# Point mutations in a nanobody designed against a Bacillota HEAT repeat domain-containing protein

Target sequence: MNDQKEIEKIKKLTEKKKTAPIIKMMGKADSDVLVVALDALGKIGDEDSFNMITHYLEHEDAKVRVAACKAALVIDTEYMKTRVRHQLMVETDPEAKKQMQEAMNSSKETRV

Starting nanobody (VHH) sequence: QVQLQESGGGLVQAGGSLRLSCTTSGFTDKLFIMSWFRQAPGEEREFVGAILWSDGFAYYADSVKGRFTISRDNAKNTFYLQMNSLKTEDTAVYYCAAAAAWKMKPKGPSSMEYWGQGTQVTVSS

Here is the predicted structure of the unmutated complex.
Amino acid sequence: MNDQKEIEKIKKLTEKKKTAPIIKMMGKADSDVLVVALDALGKIGDEDSFNMITHYLEHEDAKVRVAACKAALVIDTEYMKTRVRHQLMVETDPEAKKQMQEAMNSSKETRV
Amino acid sequence: QVQLQESGGGLVQAGGSLRLSCTTSGFTDKLFIMSWFRQAPGEEREFVGAILWSDGFAYYADSVKGRFTISRDNAKNTFYLQMNSLKTEDTAVYYCAAAAAWKMKPKGPSSMEYWGQGTQVTVSS
């Protein structure tokens, strides 16, 4: 399954904090790989990661929107928290809304 | 090197309006959070509001929501604080500040990397 090879590559790139190759992979990735890539970008948390996460907050696939919100919360800035609260308010997919709320609740108790 | 300069402070009657400006220079990218803070005598600096330079998304402290608006003018490298329905409690020195958005912590003035000199706003009854 192509996803497993891409997921393993993203994990290696994350350890090396190689943001640019991860972003390049995202341009061709399906939603399952995008979820893993967004998680990686949240952990790296550099300027390019921040920028990409903000773009994916409004992605067409609800699973990807949830992943972007979780990554935004890992970066843990006032801007990102405000954007996630906004996304939570306008989110129409009930399961995505639930997952975003759960992530928001958990982030209030965790500091990085 | 990033530099910030406030202007537009002054004396205004309660219920009135005032617009502050912050002129910026030295930015090398557009992912800065541009913020307004204020400090009344004997108080700590408190957050008023902020805007992400790149997309214009602004957010505010609860005490000023609905009365204050932050905007930007990319052509002039300036962002603004429009203050309406001013109260005597809004009397303070107002500072503009900036930080890289991806590094900014959720709390207070210690997250800011650059500061202006401040401009006095006095609201009389």

The target was a HEAT repeat domain-containing protein from Bacillota, or possibly one domain of it. Its site included the helical residues Glu47, Phe50, Asn51, Ile75, Glu78, Tyr79, Thr82, Arg83 and His86, along with the adjoining loops. Of the nanobody's binding loops, CDR1 lay against target Glu47 and Asn51, CDR2 gathered around Tyr79, and CDR3 reached Phe50 and Glu78.

Residues are numbered sequentially along each chain, not by an antibody scheme. Each variant was made from, and compared with, the best design so far, called the template. All structures and binding effects reported here were computed, not measured.

## 1. Alanine 101 to glycine

Mutating alanine 101 to glycine in CDR3 gave a variant inferior by the score. The alanine's methyl group had rested against target Phe50, and without it the nanobody could not be placed reliably. Glycine may have cost both a small hydrophobic contact and some backbone rigidity.

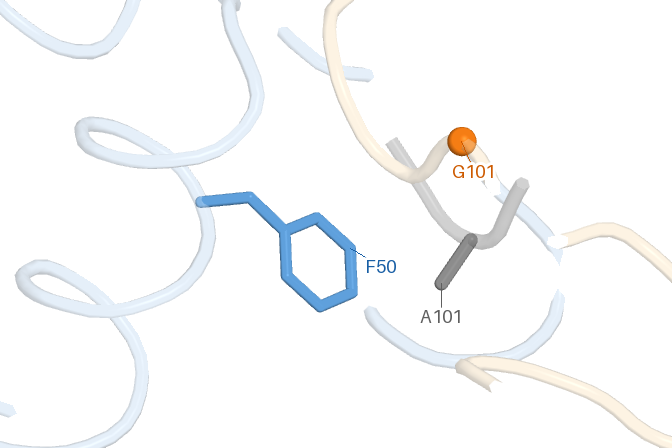
Alanine 101 (gray) to glycine (orange) beside target Phe50 (blue), with the variant laid onto the template's pose. These views use one predicted model apiece and draw its polar contacts as dashes; the discussion ignores those that don't recur across predictions.

## 2. Alanine 101 to tyrosine

Alanine 101 to tyrosine was also inferior by the score. Where alanine had met target Phe50, the much larger side chain left the binding geometry uncertain. Together with the glycine result, this suggested a space suited to a small nonpolar group.

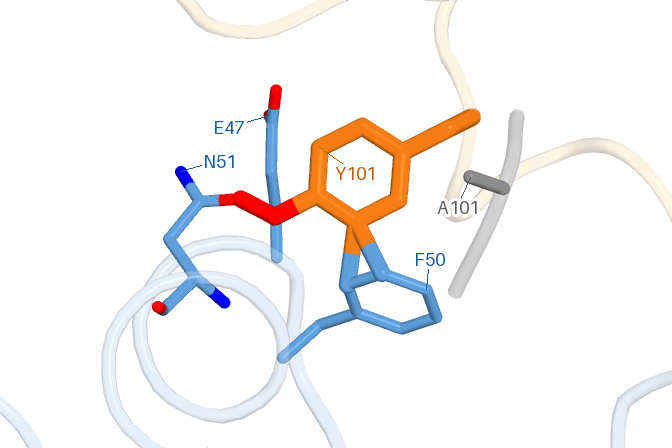
Alanine 101 to tyrosine, with target Glu47, Phe50 and Asn51.

## 3. Leucine 52 to tryptophan

In CDR2, leucine 52 to tryptophan scored as inferior to the template. Leucine had lain against the ring of target Tyr79, whereas the variant yielded no dependable model of the complex. The indole may have been too bulky for this position.

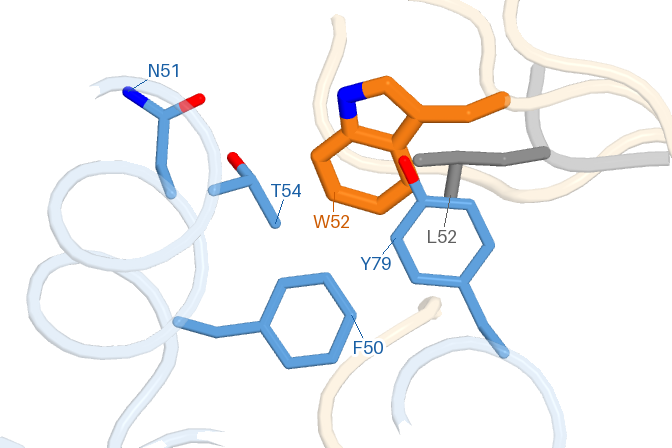
Leucine 52 to tryptophan, with target Phe50, Asn51, Thr54 and Tyr79.

## 4. Methionine 104 to leucine

Methionine 104 to leucine in CDR3 was superior by the score, and this variant became the template. Methionine had packed against target Glu78, while leucine formed a hydrogen bond with it, backbone to backbone. Because that bond involves no side-chain atoms, the shorter, branched leucine probably helped indirectly, by settling the loop against the target.

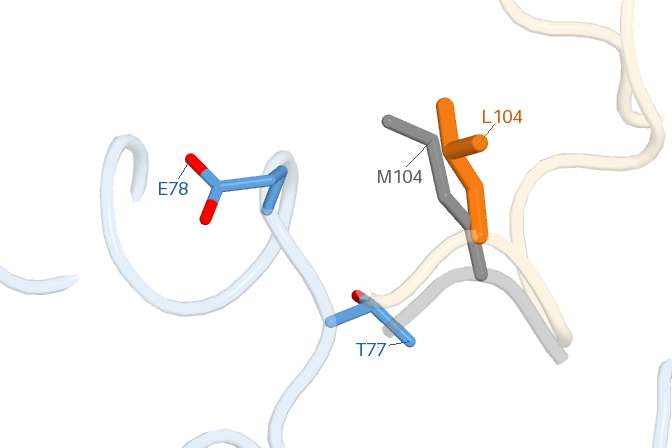
Methionine 104 to leucine, with target Thr77 and Glu78.

## 5. Phenylalanine 57 to glutamine

By the score, phenylalanine 57 to glutamine in CDR2 was far inferior. In the template, the phenyl ring had covered target Tyr79, Arg83 and His86, but no trustworthy arrangement emerged with glutamine. A flexible polar amide was presumably a poor match for a patch of aromatic rings and arginine, which suits a broad, flat partner.

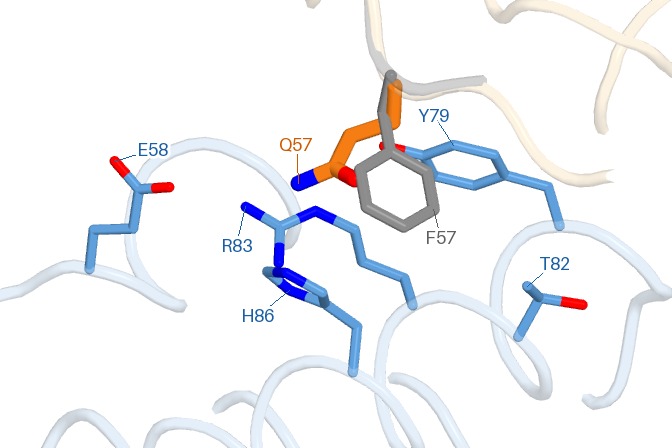
Phenylalanine 57 to glutamine, laid onto the template's pose, with target Glu58, Tyr79, Thr82, Arg83 and His86.

## 6. Lysine 103 to histidine

Changing lysine 103 to histidine in CDR3 made the design far inferior by the score. The lysine had only grazed target Thr77, yet the variant had no well-defined position on the target. So slight a contact did not explain so large a decline.

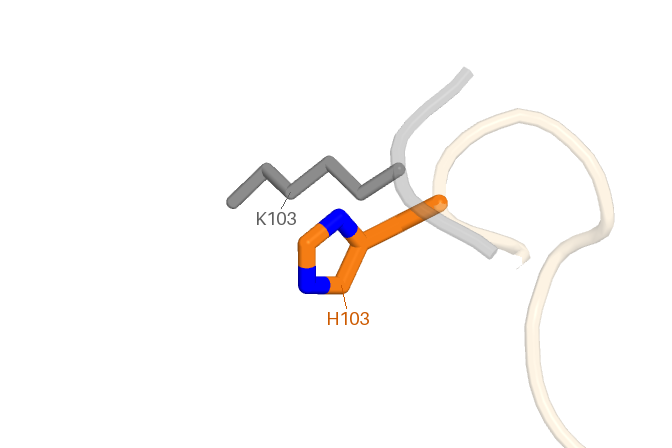
Lysine 103 to histidine, with no target residue near enough to be drawn.

## 7. Proline 106 to glycine

Proline 106 to glycine in CDR3 proved superior by the score and joined Leu104 in the template. Both the old and new residues only brushed target Glu78, so the contacts did not account for the gain. One possibility is that removing the proline ring let the loop relax into a better shape.

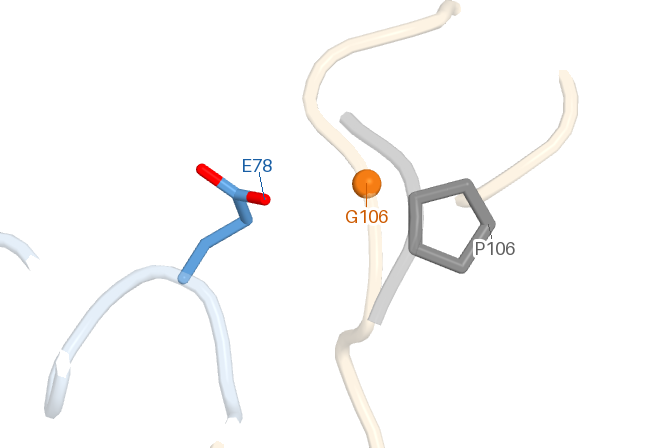
Proline 106 to glycine, with target Glu78.

## 8. Leucine 52 to glycine

The variant carrying leucine 52 to glycine was far inferior by the score. Position 52 lost its packing against target Tyr79 and kept no consistent contact, while binder Leu31 shifted from target Glu47 to Phe50. Read alongside the tryptophan result, this pointed to a need for a hydrophobic side chain of intermediate size.

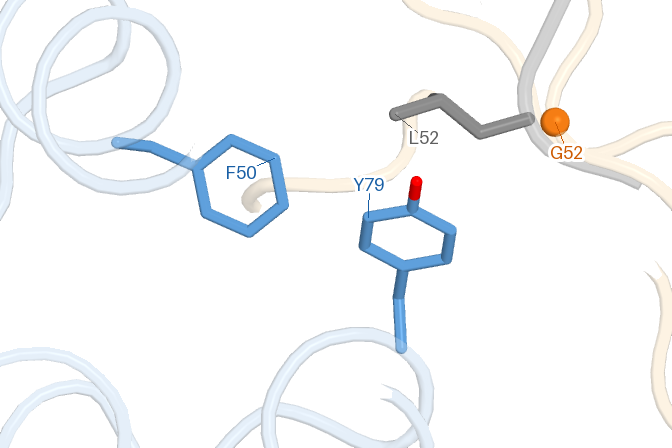
Leucine 52 to glycine, with target Phe50 and Tyr79.

## 9. Leucine 31 to isoleucine

Leucine 31 to isoleucine in CDR1 was about level with the template by the score and was not kept. Isoleucine preserved the packing against target Glu47 and Asn51, reached Phe50, and added a backbone hydrogen bond to Glu47. Elsewhere, binder Asp29 no longer sat near the like-charged target Glu47, and binder Tyr59 lost contact with target Tyr79. These changes may have offset one another or mattered little.

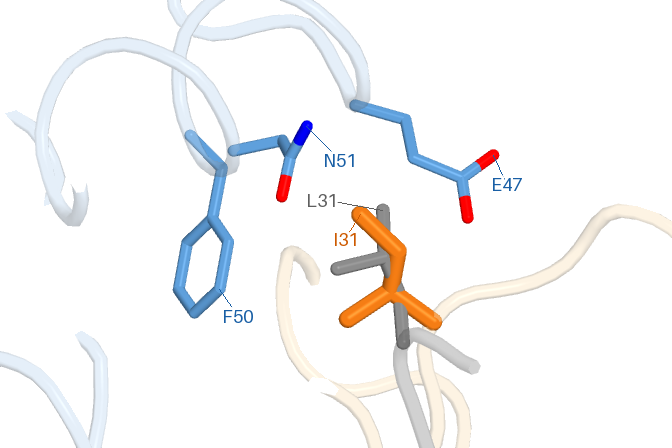
Leucine 31 to isoleucine, with target Glu47, Phe50 and Asn51.

## 10. Phenylalanine 57 to asparagine

Phenylalanine 57 to asparagine received an inferior score. The short amide made no lasting contact in place of the ring's packing against target Tyr79, Arg83 and His86. Binder Asp55 also lost its salt bridge to target Arg83, and binder Leu31 left target Glu47 and Asn51. New packing of binder Lys105 against target Thr77 and a backbone hydrogen bond from binder Gly106 to target Glu78 apparently did not compensate.

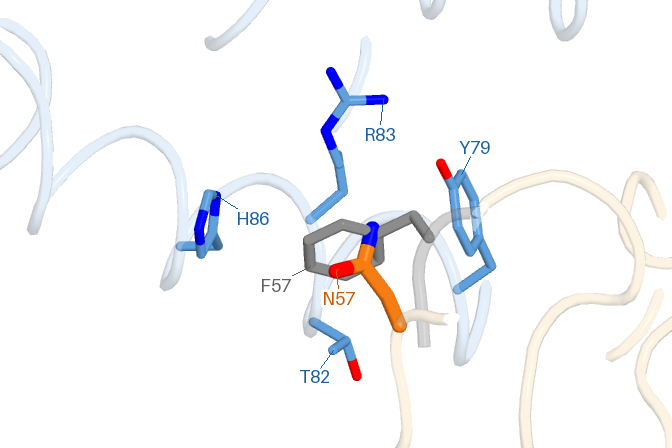
Phenylalanine 57 to asparagine, with target Tyr79, Thr82, Arg83 and His86.

## 11. Leucine 52 to alanine

Shortening leucine 52 to alanine left the design inferior by the score. Alanine still reached target Tyr79, but binder Leu31 traded target Glu47 and Asn51 for Phe50, and binder Asp29 moved away from target Glu47. The decline was milder than with glycine, consistent with a methyl group supplying part of leucine's hydrophobic surface.

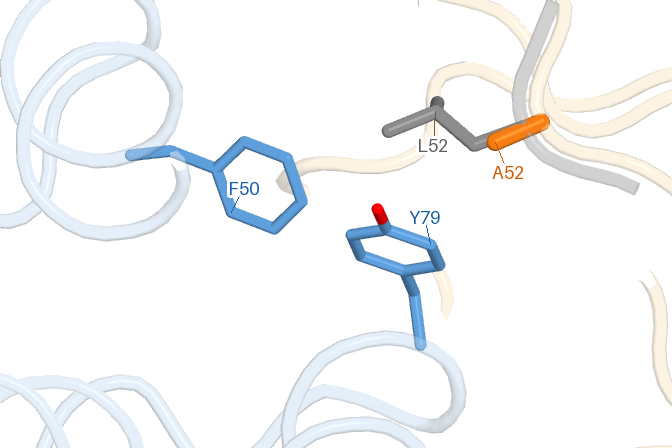
Leucine 52 to alanine, with target Phe50 and Tyr79.

## 12. Tyrosine 59 to histidine

Tyrosine 59 to histidine in CDR2 was inferior by the score. Tyrosine had spanned target Tyr79 and Thr82, whereas the smaller ring met only Thr82. Binder Leu31 gained contact with target Phe50 and a backbone hydrogen bond to target Glu47, and binder Asp29 drew away from that glutamate, but these shifts did not appear to make up for the missing tyrosine.

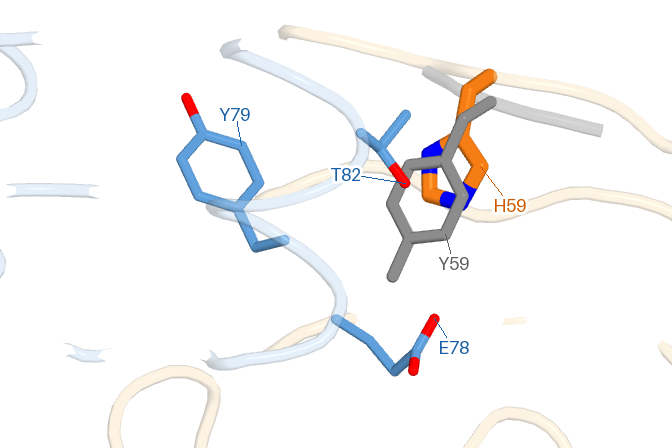
Tyrosine 59 to histidine, with target Glu78, Tyr79 and Thr82.

## 13. Tyrosine 59 to asparagine

An inferior score also followed the mutation of tyrosine 59 to asparagine. The new residue missed target Tyr79 and scarcely reached Thr82. Other contacts rearranged: binder Leu52 met target Thr82, and target Tyr79 gained a hydrogen bond from binder Ser54 and packing from binder Ala101 while losing binder Phe57. The large ring at position 59 may have helped hold its neighbors in place.

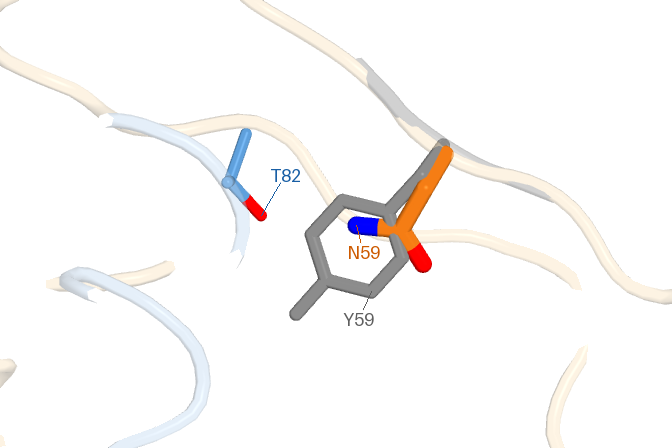
Tyrosine 59 to asparagine near target Thr82, with the template nanobody laid onto the variant's pose.

## 14. Tyrosine 59 to phenylalanine

Tyrosine 59 to phenylalanine, which removes only the hydroxyl group, was inferior by the score. The ring stayed against target Thr82 but not Tyr79. Binder Leu31 picked up target Phe50, and binder Asp29 was no longer close to target Glu47. The hydroxyl therefore seemed to matter, although no hydrogen bond from it to the target was seen.

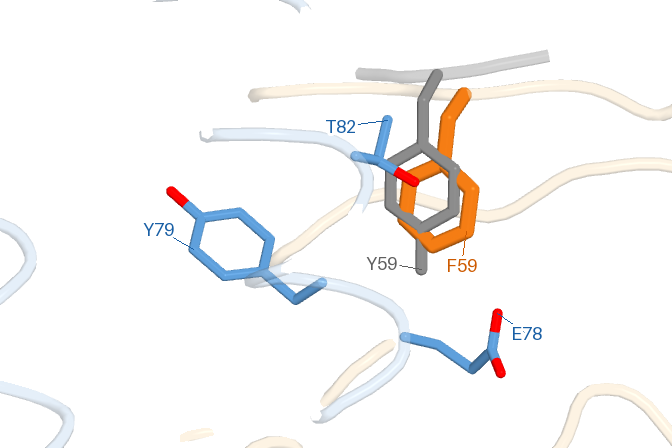
Tyrosine 59 to phenylalanine, with target Glu78, Tyr79 and Thr82.

## 15. Tyrosine 59 to serine

By the score, tyrosine 59 to serine was inferior as well. Serine lost target Tyr79 and made only glancing contact with Thr82, with no changes elsewhere. A hydroxyl on a short side chain was evidently not enough, which suggested that the position favored ring and hydroxyl together.

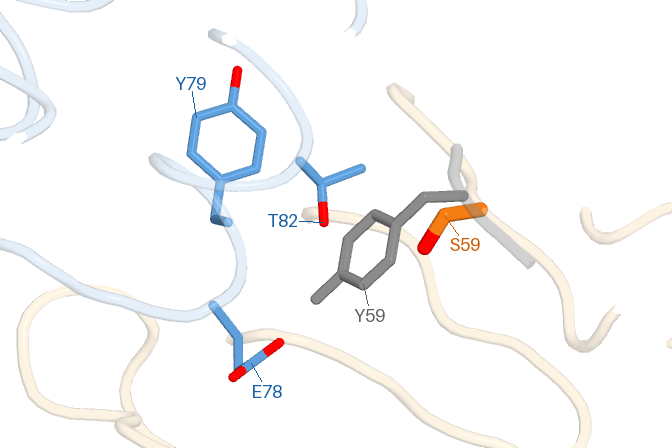
Tyrosine 59 to serine, with target Glu78, Tyr79 and Thr82.

## 16. Lysine 105 to valine

Lysine 105 to valine in CDR3 left the score essentially unchanged, and the template kept lysine. A hydrogen bond to the backbone of target Ile75 gave way to faint contacts with target Asp76 and Glu78. That bond probably contributed little, as is common when water competes for a flexible polar side chain.

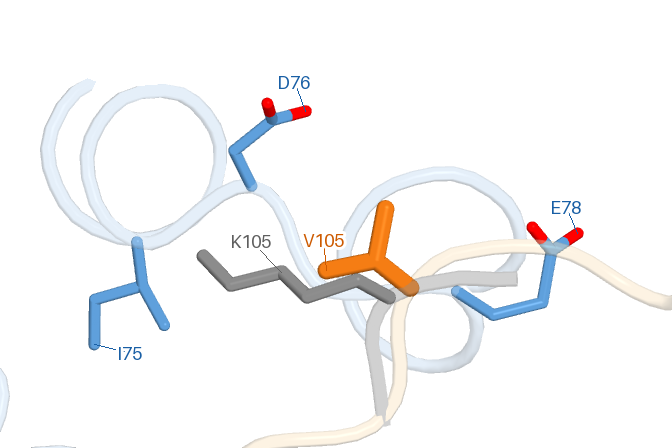
Lysine 105 to valine, with target Ile75, Asp76 and Glu78.

## 17. Phenylalanine 57 to histidine

Mutating phenylalanine 57 to histidine produced an inferior score. Histidine retained target Tyr79 but lost Arg83 and His86, and binder Asp29 moved away from target Glu47. As with glutamine and asparagine, a more polar side chain seemed unable to replace the phenyl ring across this patch.

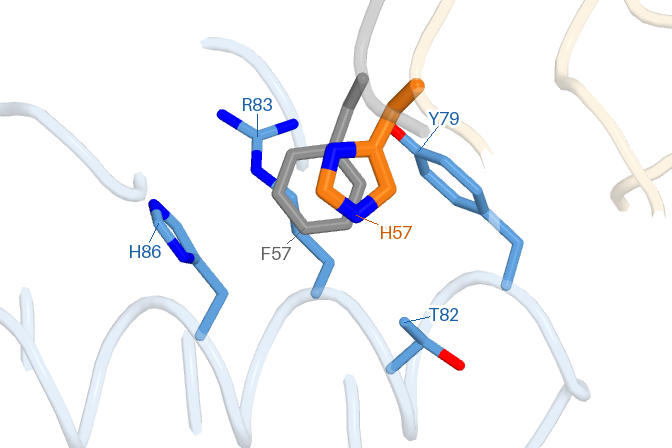
Phenylalanine 57 to histidine, with target Tyr79, Thr82, Arg83 and His86.

## 18. Aspartate 29 to serine

Aspartate 29 to serine in CDR1 was superior by the score and was carried into the template. Aspartate had placed a negative charge close to target Glu47, whereas neutral serine touched that residue only lightly. Relief of charge repulsion was the likely cause. Earlier variants had separated these charges without a net gain, but each had also altered a packing residue.

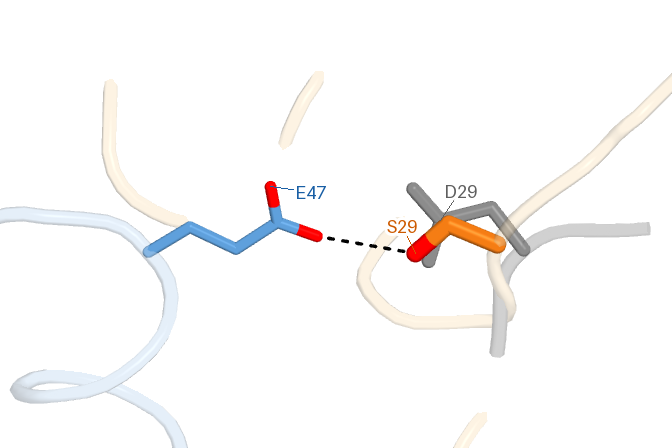
Aspartate 29 to serine, with target Glu47.

## The final design and what the predictions favored

The best design combined methionine 104 to leucine, proline 106 to glycine and aspartate 29 to serine. It was far superior to the starting nanobody by the score, and its interface was predicted with confidence.

Final nanobody sequence: QVQLQESGGGLVQAGGSLRLSCTTSGFTSKLFIMSWFRQAPGEEREFVGAILWSDGFAYYADSVKGRFTISRDNAKNTFYLQMNSLKTEDTAVYYCAAAAAWKLKGKGPSSMEYWGQGTQVTVSS

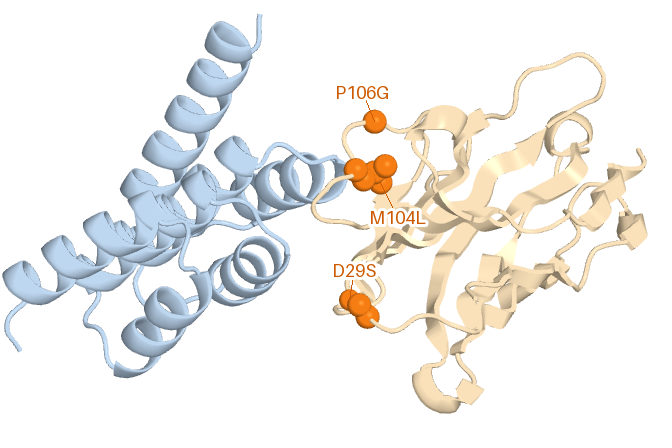
The final complex, with the target in pale blue, the nanobody in pale orange and the side chains that differ from the start as orange spheres.

The modelled interface centered on target Tyr79, surrounded by binder Ile33, Leu52, Asp55 and Phe57. The predictions favored a medium-sized aliphatic side chain at binder position 52 and a nonpolar aromatic ring at 57 that also reached target Arg83 and His86. Binder Asp55, which was not varied, supplied a hydrogen bond to target Tyr79 and a salt bridge to Arg83. At binder position 59, tyrosine was preferred to every replacement tried. It packed only against target Thr82 in the final design, so its earlier contact with Tyr79 was unlikely to be the whole reason.

Around target Glu47 and Phe50, the predictions favored alanine at binder position 101 and accepted leucine or isoleucine at 31, with the unvaried binder Trp102 adding further packing. Near target Glu78, they favored leucine at binder position 104, with its backbone hydrogen bond, and glycine over proline at 106. Position 105 tolerated either lysine or valine.

The predictions argued against a negative charge at binder position 29 beside target Glu47, glycine or a bulky aromatic at 52 or 101, alanine at 52, polar replacements at 57, smaller residues at 59, and histidine in place of lysine at 103.